Q: The target is a metalloregulator ArsR/SmtB family transcription factor from an unclassified Paracoccus, possibly just one domain of it.

Target sequence: MSGSEGIARFSLGALLFGRMSPAGLDIPTAQADPAARSAAIEEAANIFKTLGHEGRLLILCHLAQGERSVGELEGMLDARQSAVSQQLARLRIEGLVTARRDGKTIYYSLRDPRIGELLMCYARIFGNSQDRPA

Starting minibinder sequence: PSPLERRRTRNVAFGGLNAKNFETRLEAGDVEGLEDKIRRHLRNVDANIREDPSEDYKEVRRKARRVLRRL

Backbone model:
């Protein structure tokens, strides 16, 4: 059964489960152990589930551009502080953002650099489509 | 929120991300085709400004223009 045409062209399994022989790529080798691959897939699914909320996605897009306070995010999103704080708390629990205190202000930034890379990849592939009027 | 407000909020967030992507490429020396991509982005942002004049869109434009000047 070698003929799964869509998968065979790009072989998602080989990419994710360590049979690629890539120049300079190291990712699949670390994931060769079946238990580690299962945990990695579950983590990836959780990341995409977290990104699948518009409010959280927009917050992450701004944080990919730089550190922001809750007040700055409120202004950028035209949203109430409680709604932004609720989504930031969710993102912090998921380990995607971190906070630092500077005086009386709390600033958030991306903790997981993979989120920044994922968002920039999305913007590169689909960004001009998202900018089009009507 | 209104459909127009939702569209602006989405476009501004991703437009800023586009500008960050351009900047990252420039800093890495990955400039093949970059100018064309920035100019296409700016055309889209200018179209958005014509339909919805907003300081948020103008800031997205400024960020992308800043990268273009460094090319």
């Amino acid at each position: 059964m070698s003929g799964s045409e869509g998968i065979a062209r790009f072989s998602l399994g080989a990419l994710l489960f360590g049979r690629m022989s890539p120049a300079g790529l190291d990712i699949p080798t670390a994931q060769a152990d079946p238990a580690a691959r299962s945990a990695a897939i579950e983590e990836a699914a959780n990341i995409f589930k977290t990104l699948g909320h518009e409010g959280r996605l927009l917050i992450l897009c701004h944080l990919a551009q730089g550190e922001r306070s809750v007040g700055e995010l409120e202004g950028m999103l035209d949203a109430r502080q409680s709604a932004v704080s609720q989504q930031l708390a969710r993102l912090r629990i998921e380990g995607l953002v971190t906070a630092r205190r500077d005086g009386k202000t709390i600033y958030y930034s991306l903790r997981d650099p993979r989120i920044g890379e994922l968002l920039m990849c999305y913007a590169r592939i689909f960004g001009n489509s998202q900018d089009r009027p009507a | 929120p209104s459909p127009l407000e939702r569209r602006r909020t989405r476009n501004v967030a991703f437009g800023g991300l586009n500008a960050k992507n351009f900047e990252t490429r420039l800093e890495a020396g990955d400039v093949e085709g970059l100018e064309d991509k920035i100019r296409r982005h700016l055309r889209n942002v200018d179209a958005n400004i014509r339909e919805d004049p907003s300081e948020d869109y103008k800031e997205v434009r400024r960020k992308a223009r800043r990268v273009l000047r460094r090319l």

A: All structures and binding changes discussed here come from computation, not from laboratory measurement.

Q: Gly15, in the binder's first helix, has no stable contact with the target. If the starting design, our reference, acquires tyrosine there, which direction would predicted binding move?

A: Downward, most likely. The variant cannot be placed reliably on the target. A large ring may not fit where there was no side chain.

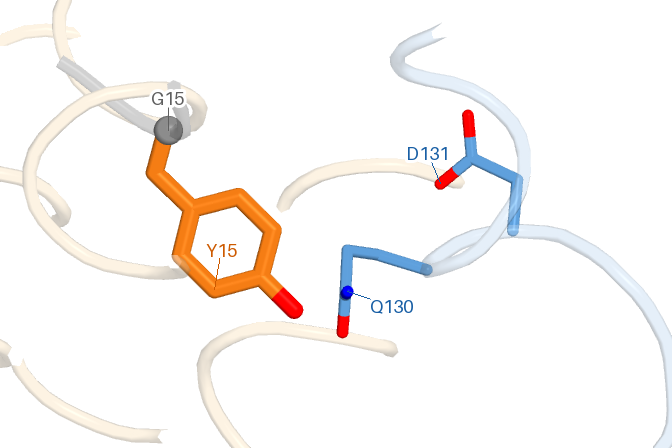
Tyrosine in place of Gly15 near the target's Gln130 and Asp131, with the old residue gray, the new one orange and target residues blue. These views use one predicted model apiece and draw its polar contacts as dashes; the description keeps to bonds found in a majority of the models.

Q: Asn18, in the same helix, grazes the target's Ala123, Gly127 and Asn128. If the binder carried lysine instead, would its predicted binding get stronger?

A: No, it would weaken, and the modelled arrangement becomes uncertain. A charged tip may be poorly suited to the small, uncharged residues there.

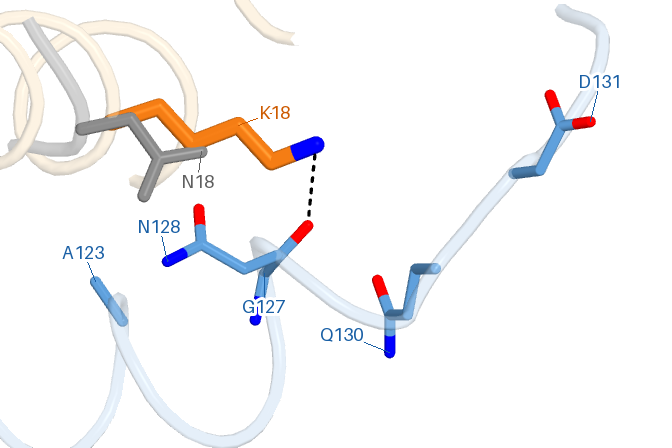
Lysine in place of Asn18, with the target's Ala123, Gly127 and Asn128.

Q: Asn48, in the binder's second helix, brushes the target's Asp131, Arg132 and Pro133. Does the variant with phenylalanine there lose predicted affinity?

A: No, computed affinity is preserved. The ring finds no lasting partner, suggesting that this position contributes little. The reference keeps asparagine.

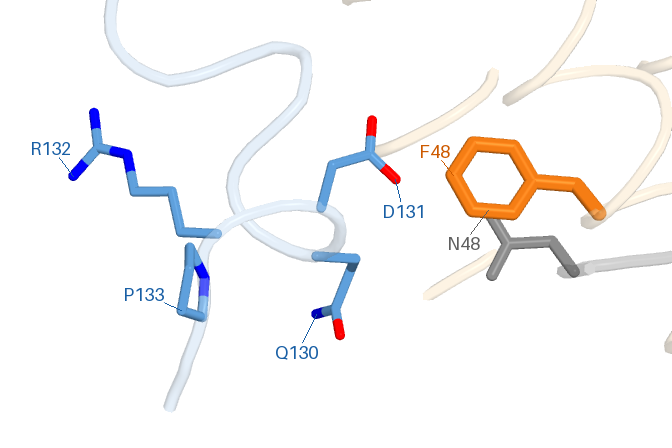
Phenylalanine in place of Asn48, with target residues Gln130 through Pro133.

Q: Ala13, in the binder's first helix, rests against the target's His62 and makes a backbone hydrogen bond to its Gln65. Would leucine here help or hurt the interaction?

A: Hurt, according to the prediction, which yields no dependable complex. Alanine already reaches the target, so a longer side chain may push the helix away.

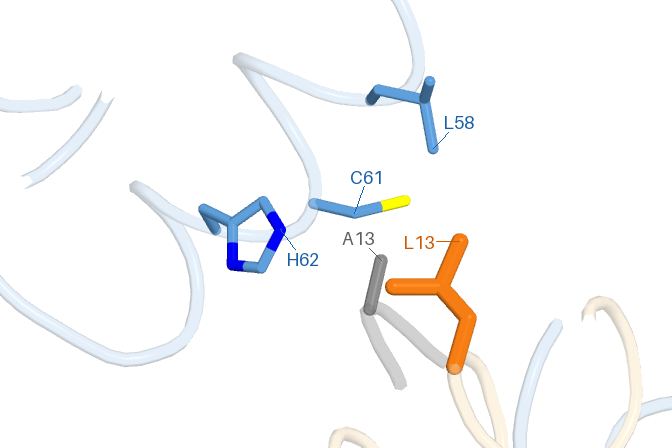
Leucine in place of Ala13, with the target's Leu58, Cys61 and His62.

Q: Beside Ala13, the binder's Phe14 lies against the target's Leu57, Cys61 and Tyr122. With asparagine in place of Ala13 and leucine in place of Phe14, which way would predicted binding move?

A: Probably downward, with no clear binding position. Asparagine adds polar bulk at a close contact, and leucine offers less nonpolar surface than the ring. Either could be responsible.

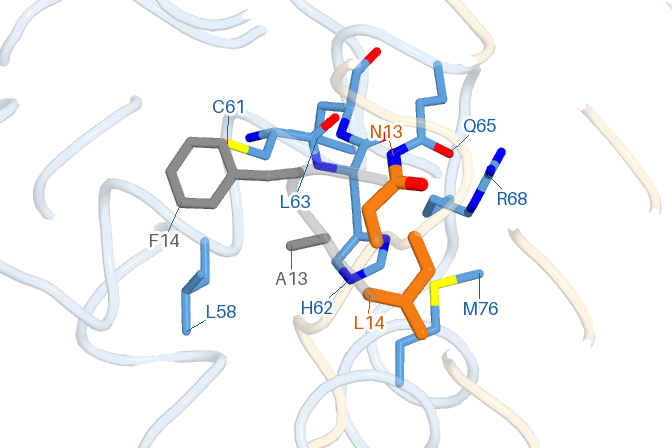
Asparagine in place of Ala13 and leucine in place of Phe14, laid onto the reference pose near the target's Leu58, Cys61, His62 and Gln65.

Q: If the binder carried glycine in place of Ala13, the residue against the target's His62, would modelled binding get stronger?

A: No, it would weaken instead, leaving the placement in doubt. Glycine removes the methyl group and tends to destabilize helices, so being small is apparently not enough.

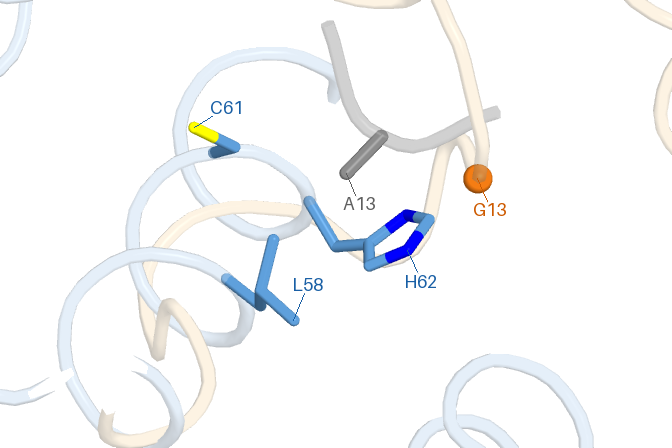
Glycine in place of Ala13, laid onto the reference pose beside the target's Leu58, Cys61 and His62.

Q: Lys20, in the binder's first helix, touches the target's Met120. Does a variant with glutamate in place of Lys20 and leucine in place of Ala13 lose predicted affinity?

A: Yes, affinity is expected to fall, and no convincing complex emerges. The leucine is unfavorable by itself, so the effect of reversing the charge remains unclear.

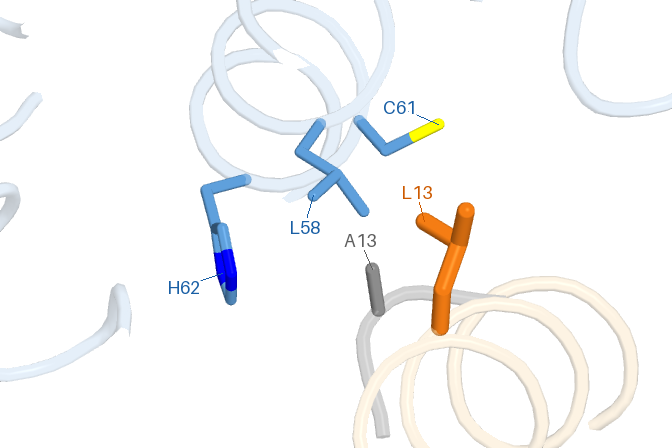
Leucine in place of Ala13 in this double variant, with the target's Leu58, Cys61 and His62.

Q: Would histidine in place of Ala13, next to the target's His62 and Gln65, help or hurt?

A: It is predicted to hurt, and the docking is unreliable. A rigid, polar ring probably needs more room than this spot offers.

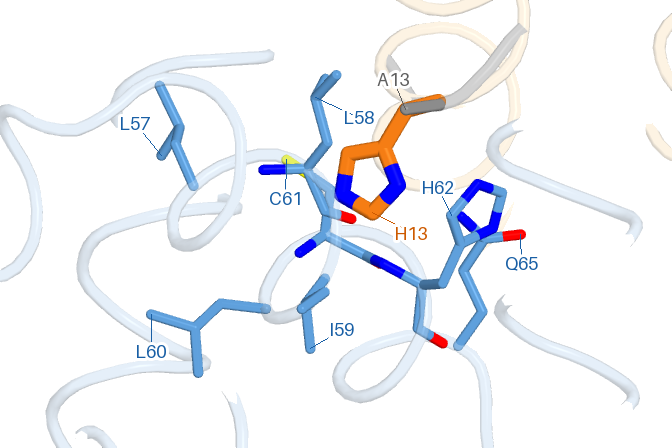
Histidine in place of Ala13, laid onto the reference pose with the target's Leu57 through His62 and Gln65.

Q: Suppose the reference acquires isoleucine in place of Ala13, at that same contact. Where would computed binding go?

A: Downward, most likely, again without a settled pose. Isoleucine branches right beside the backbone. With larger and smaller residues both faring worse, the site seems to fit a single methyl group.

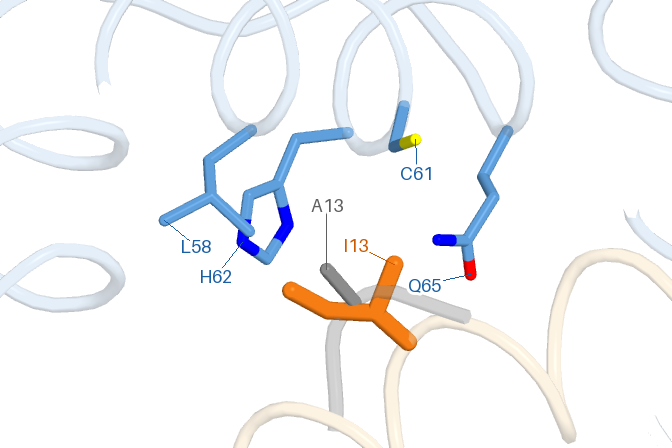
Isoleucine in place of Ala13, with the target's Leu58, Cys61, His62 and Gln65.

Q: If the binder carried proline in place of Asn18, which skims the target's Ala123, Gly127 and Asn128, would predicted binding strengthen?

A: No, it would weaken, and the binder's position becomes unclear. Proline cannot donate a backbone hydrogen bond and may kink the helix that faces the target.

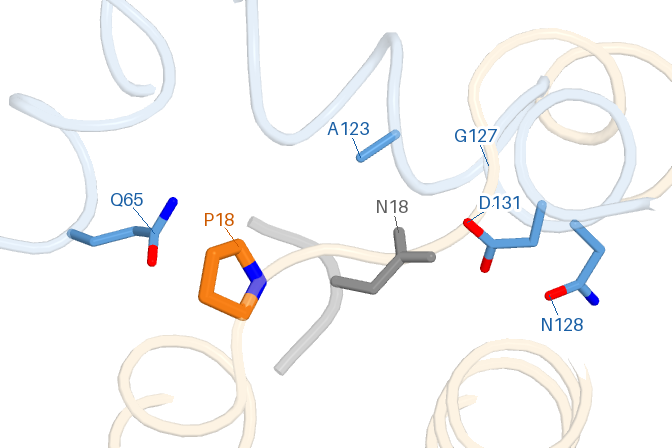
Proline in place of Asn18, laid onto the reference pose near the target's Ala123, Gly127 and Asn128.

Q: Does the variant with phenylalanine in place of Asn18, facing that same patch, lose predicted affinity?

A: No, it gains a great deal in the prediction and becomes the reference. The ring settles against the target's Ala123, Gly127 and Gln130. Alanine and glycine leave an open surface that a flat, nonpolar ring can plausibly cover better than asparagine, lysine or proline. The binder's Ala13, Lys20 and Asn21 also gain contacts with the target's Leu58, Gln65 and Ala123, respectively.

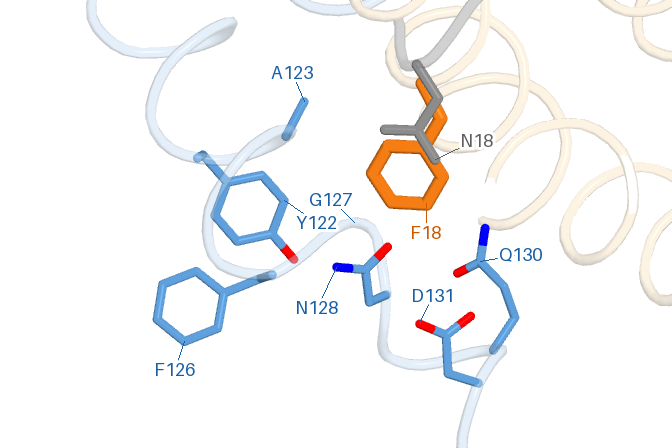
Phenylalanine in place of Asn18, with the target's Ala123, Gly127, Gln130 and their neighbors.

Q: In the binder's first helix, Arg8 has no consistent partner, while Phe14 meets the target's Leu57, Cys61 and Tyr122. Would leucine in place of Arg8 with isoleucine in place of Phe14 help or hurt?

A: Hurt, and by a large predicted margin. Leu8 makes no lasting contact, and Ile14 only grazes the target's Tyr122 and Gln130. The binder's Leu17 picks up Tyr122, but its Lys37 loses a hydrogen bond to the target's Asn128. Losing the ring's packing is the likelier cause, though neither substitution is isolated.

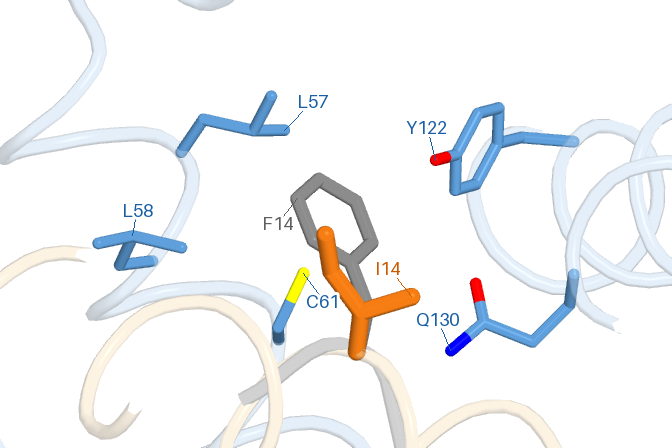
Isoleucine in place of Phe14, with the target's Leu57, Leu58, Cys61, Tyr122 and Gln130.

Q: Glu5, early in the binder's first helix, sits near a like charge, Asp78 in a target loop. If the reference acquires arginine there, which direction would predicted binding move?

A: Probably nowhere, so the reference stands. Arg5 forms a salt bridge with Asp78, while the binder's Lys37 loses its hydrogen bond to the target's Asn128. These may offset each other, or water may screen the new charge pair.

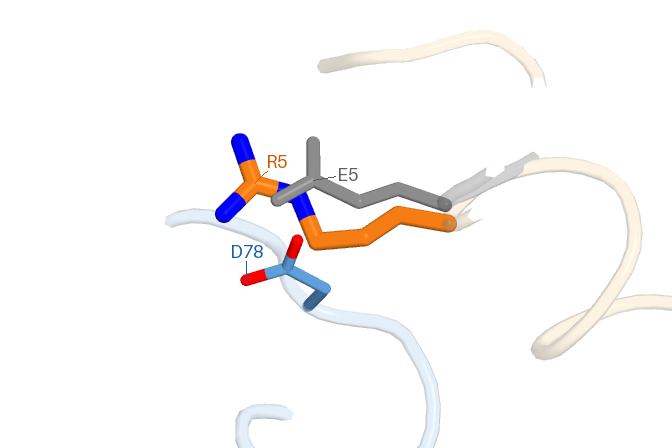
Arginine in place of Glu5, with the target's Asp78.

Q: His41, in the binder's second helix, has no regular contact with the target. With phenylalanine there, would modelled binding get stronger?

A: No, it would stay about the same, and the substitution is not kept. Phe41 meets the target's Asn128 and Gln130, and the binder's Arg7 and Asn11 reach the target's Asp131 and Gln130, respectively. However, the binder's Ala13 and Lys20 let go of the target's Gln65, and its Lys37 lets go of Asn128. It looks like an even trade.

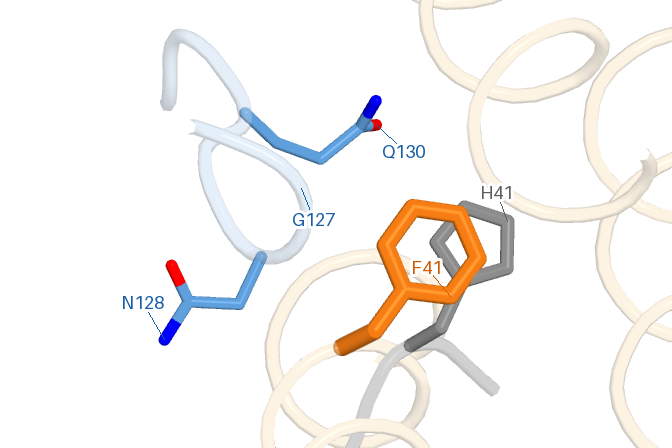
Phenylalanine in place of His41, with the target's Gly127, Asn128 and Gln130.

Q: Asn21, in the binder's first helix, touches the target's Ala123. Does the variant with tyrosine there lose predicted affinity?

A: No, it gains computed affinity and becomes the reference. Tyr21 spans Met120, Ala123 and Arg124 along a target helix, although the binder's Lys20 loses touch with the target's Gln65. The ring probably helps by covering methionine and the nonpolar stem of arginine, beyond asparagine's reach.

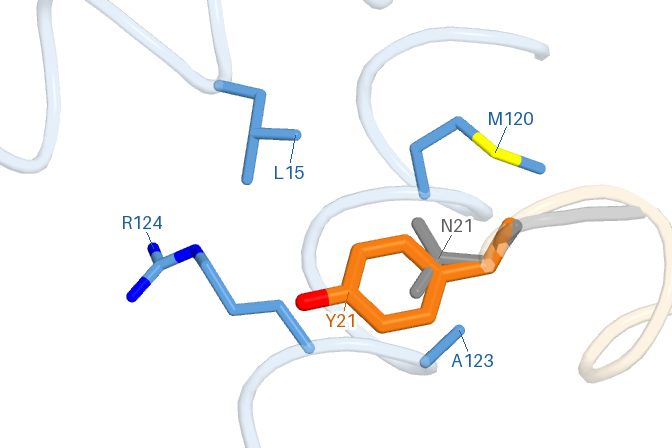
Tyrosine in place of Asn21, with the earlier binder laid onto the new pose near the target's Met120, Ala123 and Arg124.

Q: The binder's Lys20 still leans on the target's Met120. Would alanine in its place help or hurt?

A: Hurt, with a steep predicted drop and no trustworthy arrangement. Lysine's long carbon chain may supply packing against methionine that alanine cannot, though its charge could matter too.

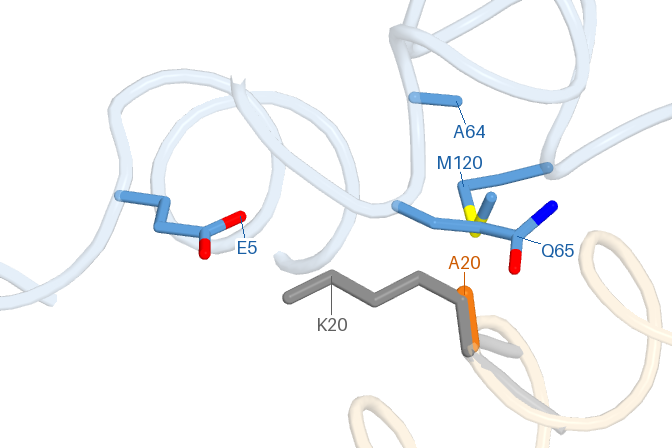
Alanine in place of Lys20, laid onto the reference pose with the target's Glu5, Ala64, Gln65 and Met120.

Q: The binder's Leu17 nestles against the target's Leu119, Met120 and Ala123, and its Lys37, in the second helix, hydrogen-bonds to the target's Asn128. With lysine in place of Leu17 and asparagine in place of Lys37, where would predicted binding move?

A: Far downward, most likely, with the complex poorly defined. Burying a charge among nonpolar residues is the main suspect, but the shorter residue at position 37 may share the blame.

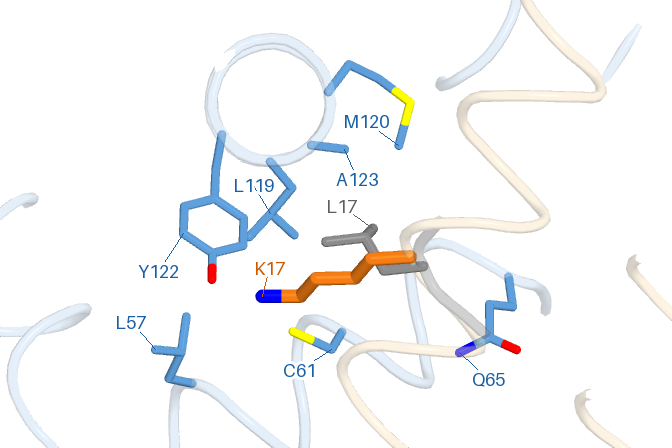
Lysine in place of Leu17, laid onto the reference pose near the target's Leu119, Met120, Tyr122 and Ala123.

Q: Arg10, in the binder's first helix, lies against the target's Glu54 and forms a salt bridge with it. With phenylalanine there, would predicted binding get stronger?

A: No, it would weaken. Phe10 touches the target's Glu54 and Leu58, but the salt bridge is gone and the binder's Phe14 loses contact with Leu58. An acidic partner seems better served by a positive charge than by a ring.

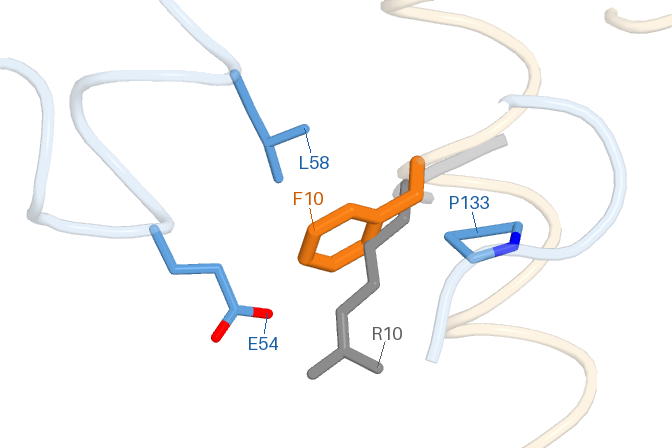
Phenylalanine in place of Arg10, with the target's Glu54, Leu58 and Pro133.

Q: The binder's Glu5 remains near the target's Asp78, and its Ala19, also in the first helix, has no stable target contact. Does a variant with arginine in place of Glu5 and valine in place of Ala19 lose predicted affinity?

A: No, it is expected to gain affinity, and both substitutions are kept. Arg5 forms a salt bridge with Asp78, Val19 makes no lasting target contact, and the binder's Lys63 loses a hydrogen bond to the target's Gln65. Arginine alone made little difference on an earlier reference, so the contacts do not fully explain the gain, and neither substitution can take the credit.

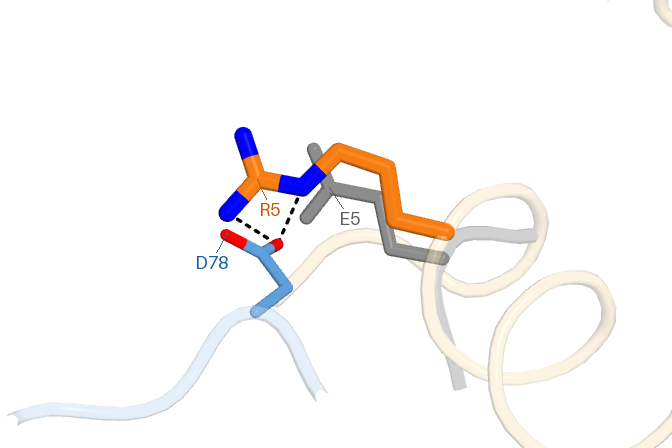
Arginine in place of Glu5 in this double variant, with the target's Asp78.

Q: Which design comes out best overall?

A: That last variant, which carries Arg5, Phe18, Val19 and Tyr21. It is predicted to bind far better than the starting design, with a confidently modelled interface.

Final sequence: PSPLRRRRTRNVAFGGLFVKYFETRLEAGDVEGLEDKIRRHLRNVDANIREDPSEDYKEVRRKARRVLRRL

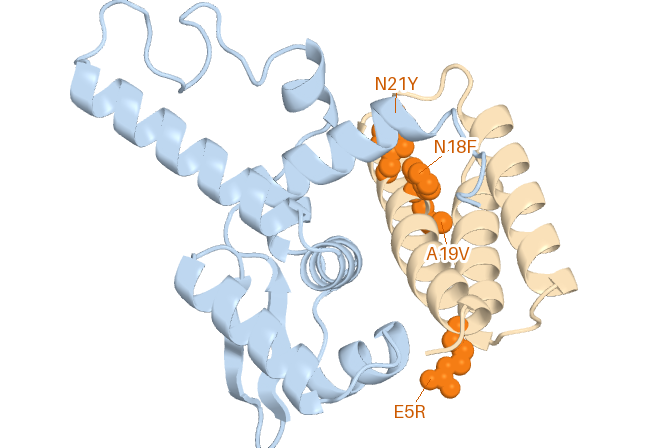
The final complex, with the target pale blue, the binder pale orange and side chains that differ from the start as orange spheres.

Q: What does this target want from a binder?

A: The predictions favor an interface carried mainly by the binder's first helix. Aromatic rings suit position 18, over the target's Ala123 and Gly127, and position 21, against its Leu12, Met120, Ala123 and Arg124. Position 13 favors alanine beside the target's Leu58 and His62, and position 20 favors the long lysine against its Gln65 and Met120.

The binder's Phe14 and Leu17 form the nonpolar center, the former against the target's Leu57, Leu58, Cys61 and Tyr122, the latter against its Leu119 and Met120. Both look worth keeping, though the evidence comes only from paired substitutions.

Positive charges suit the acidic edge, where the binder's Arg6 and Arg10 pair with the target's Glu54 and its Arg5 pairs with Asp78. Of these, Arg10 has the clearest support.

The predictions argue against enlarging or shrinking Ala13, tyrosine at position 15, lysine or proline at 18, trimming Lys20, and probably a charge at 17. Rings at positions 41 and 48 of the second helix bring no computed benefit.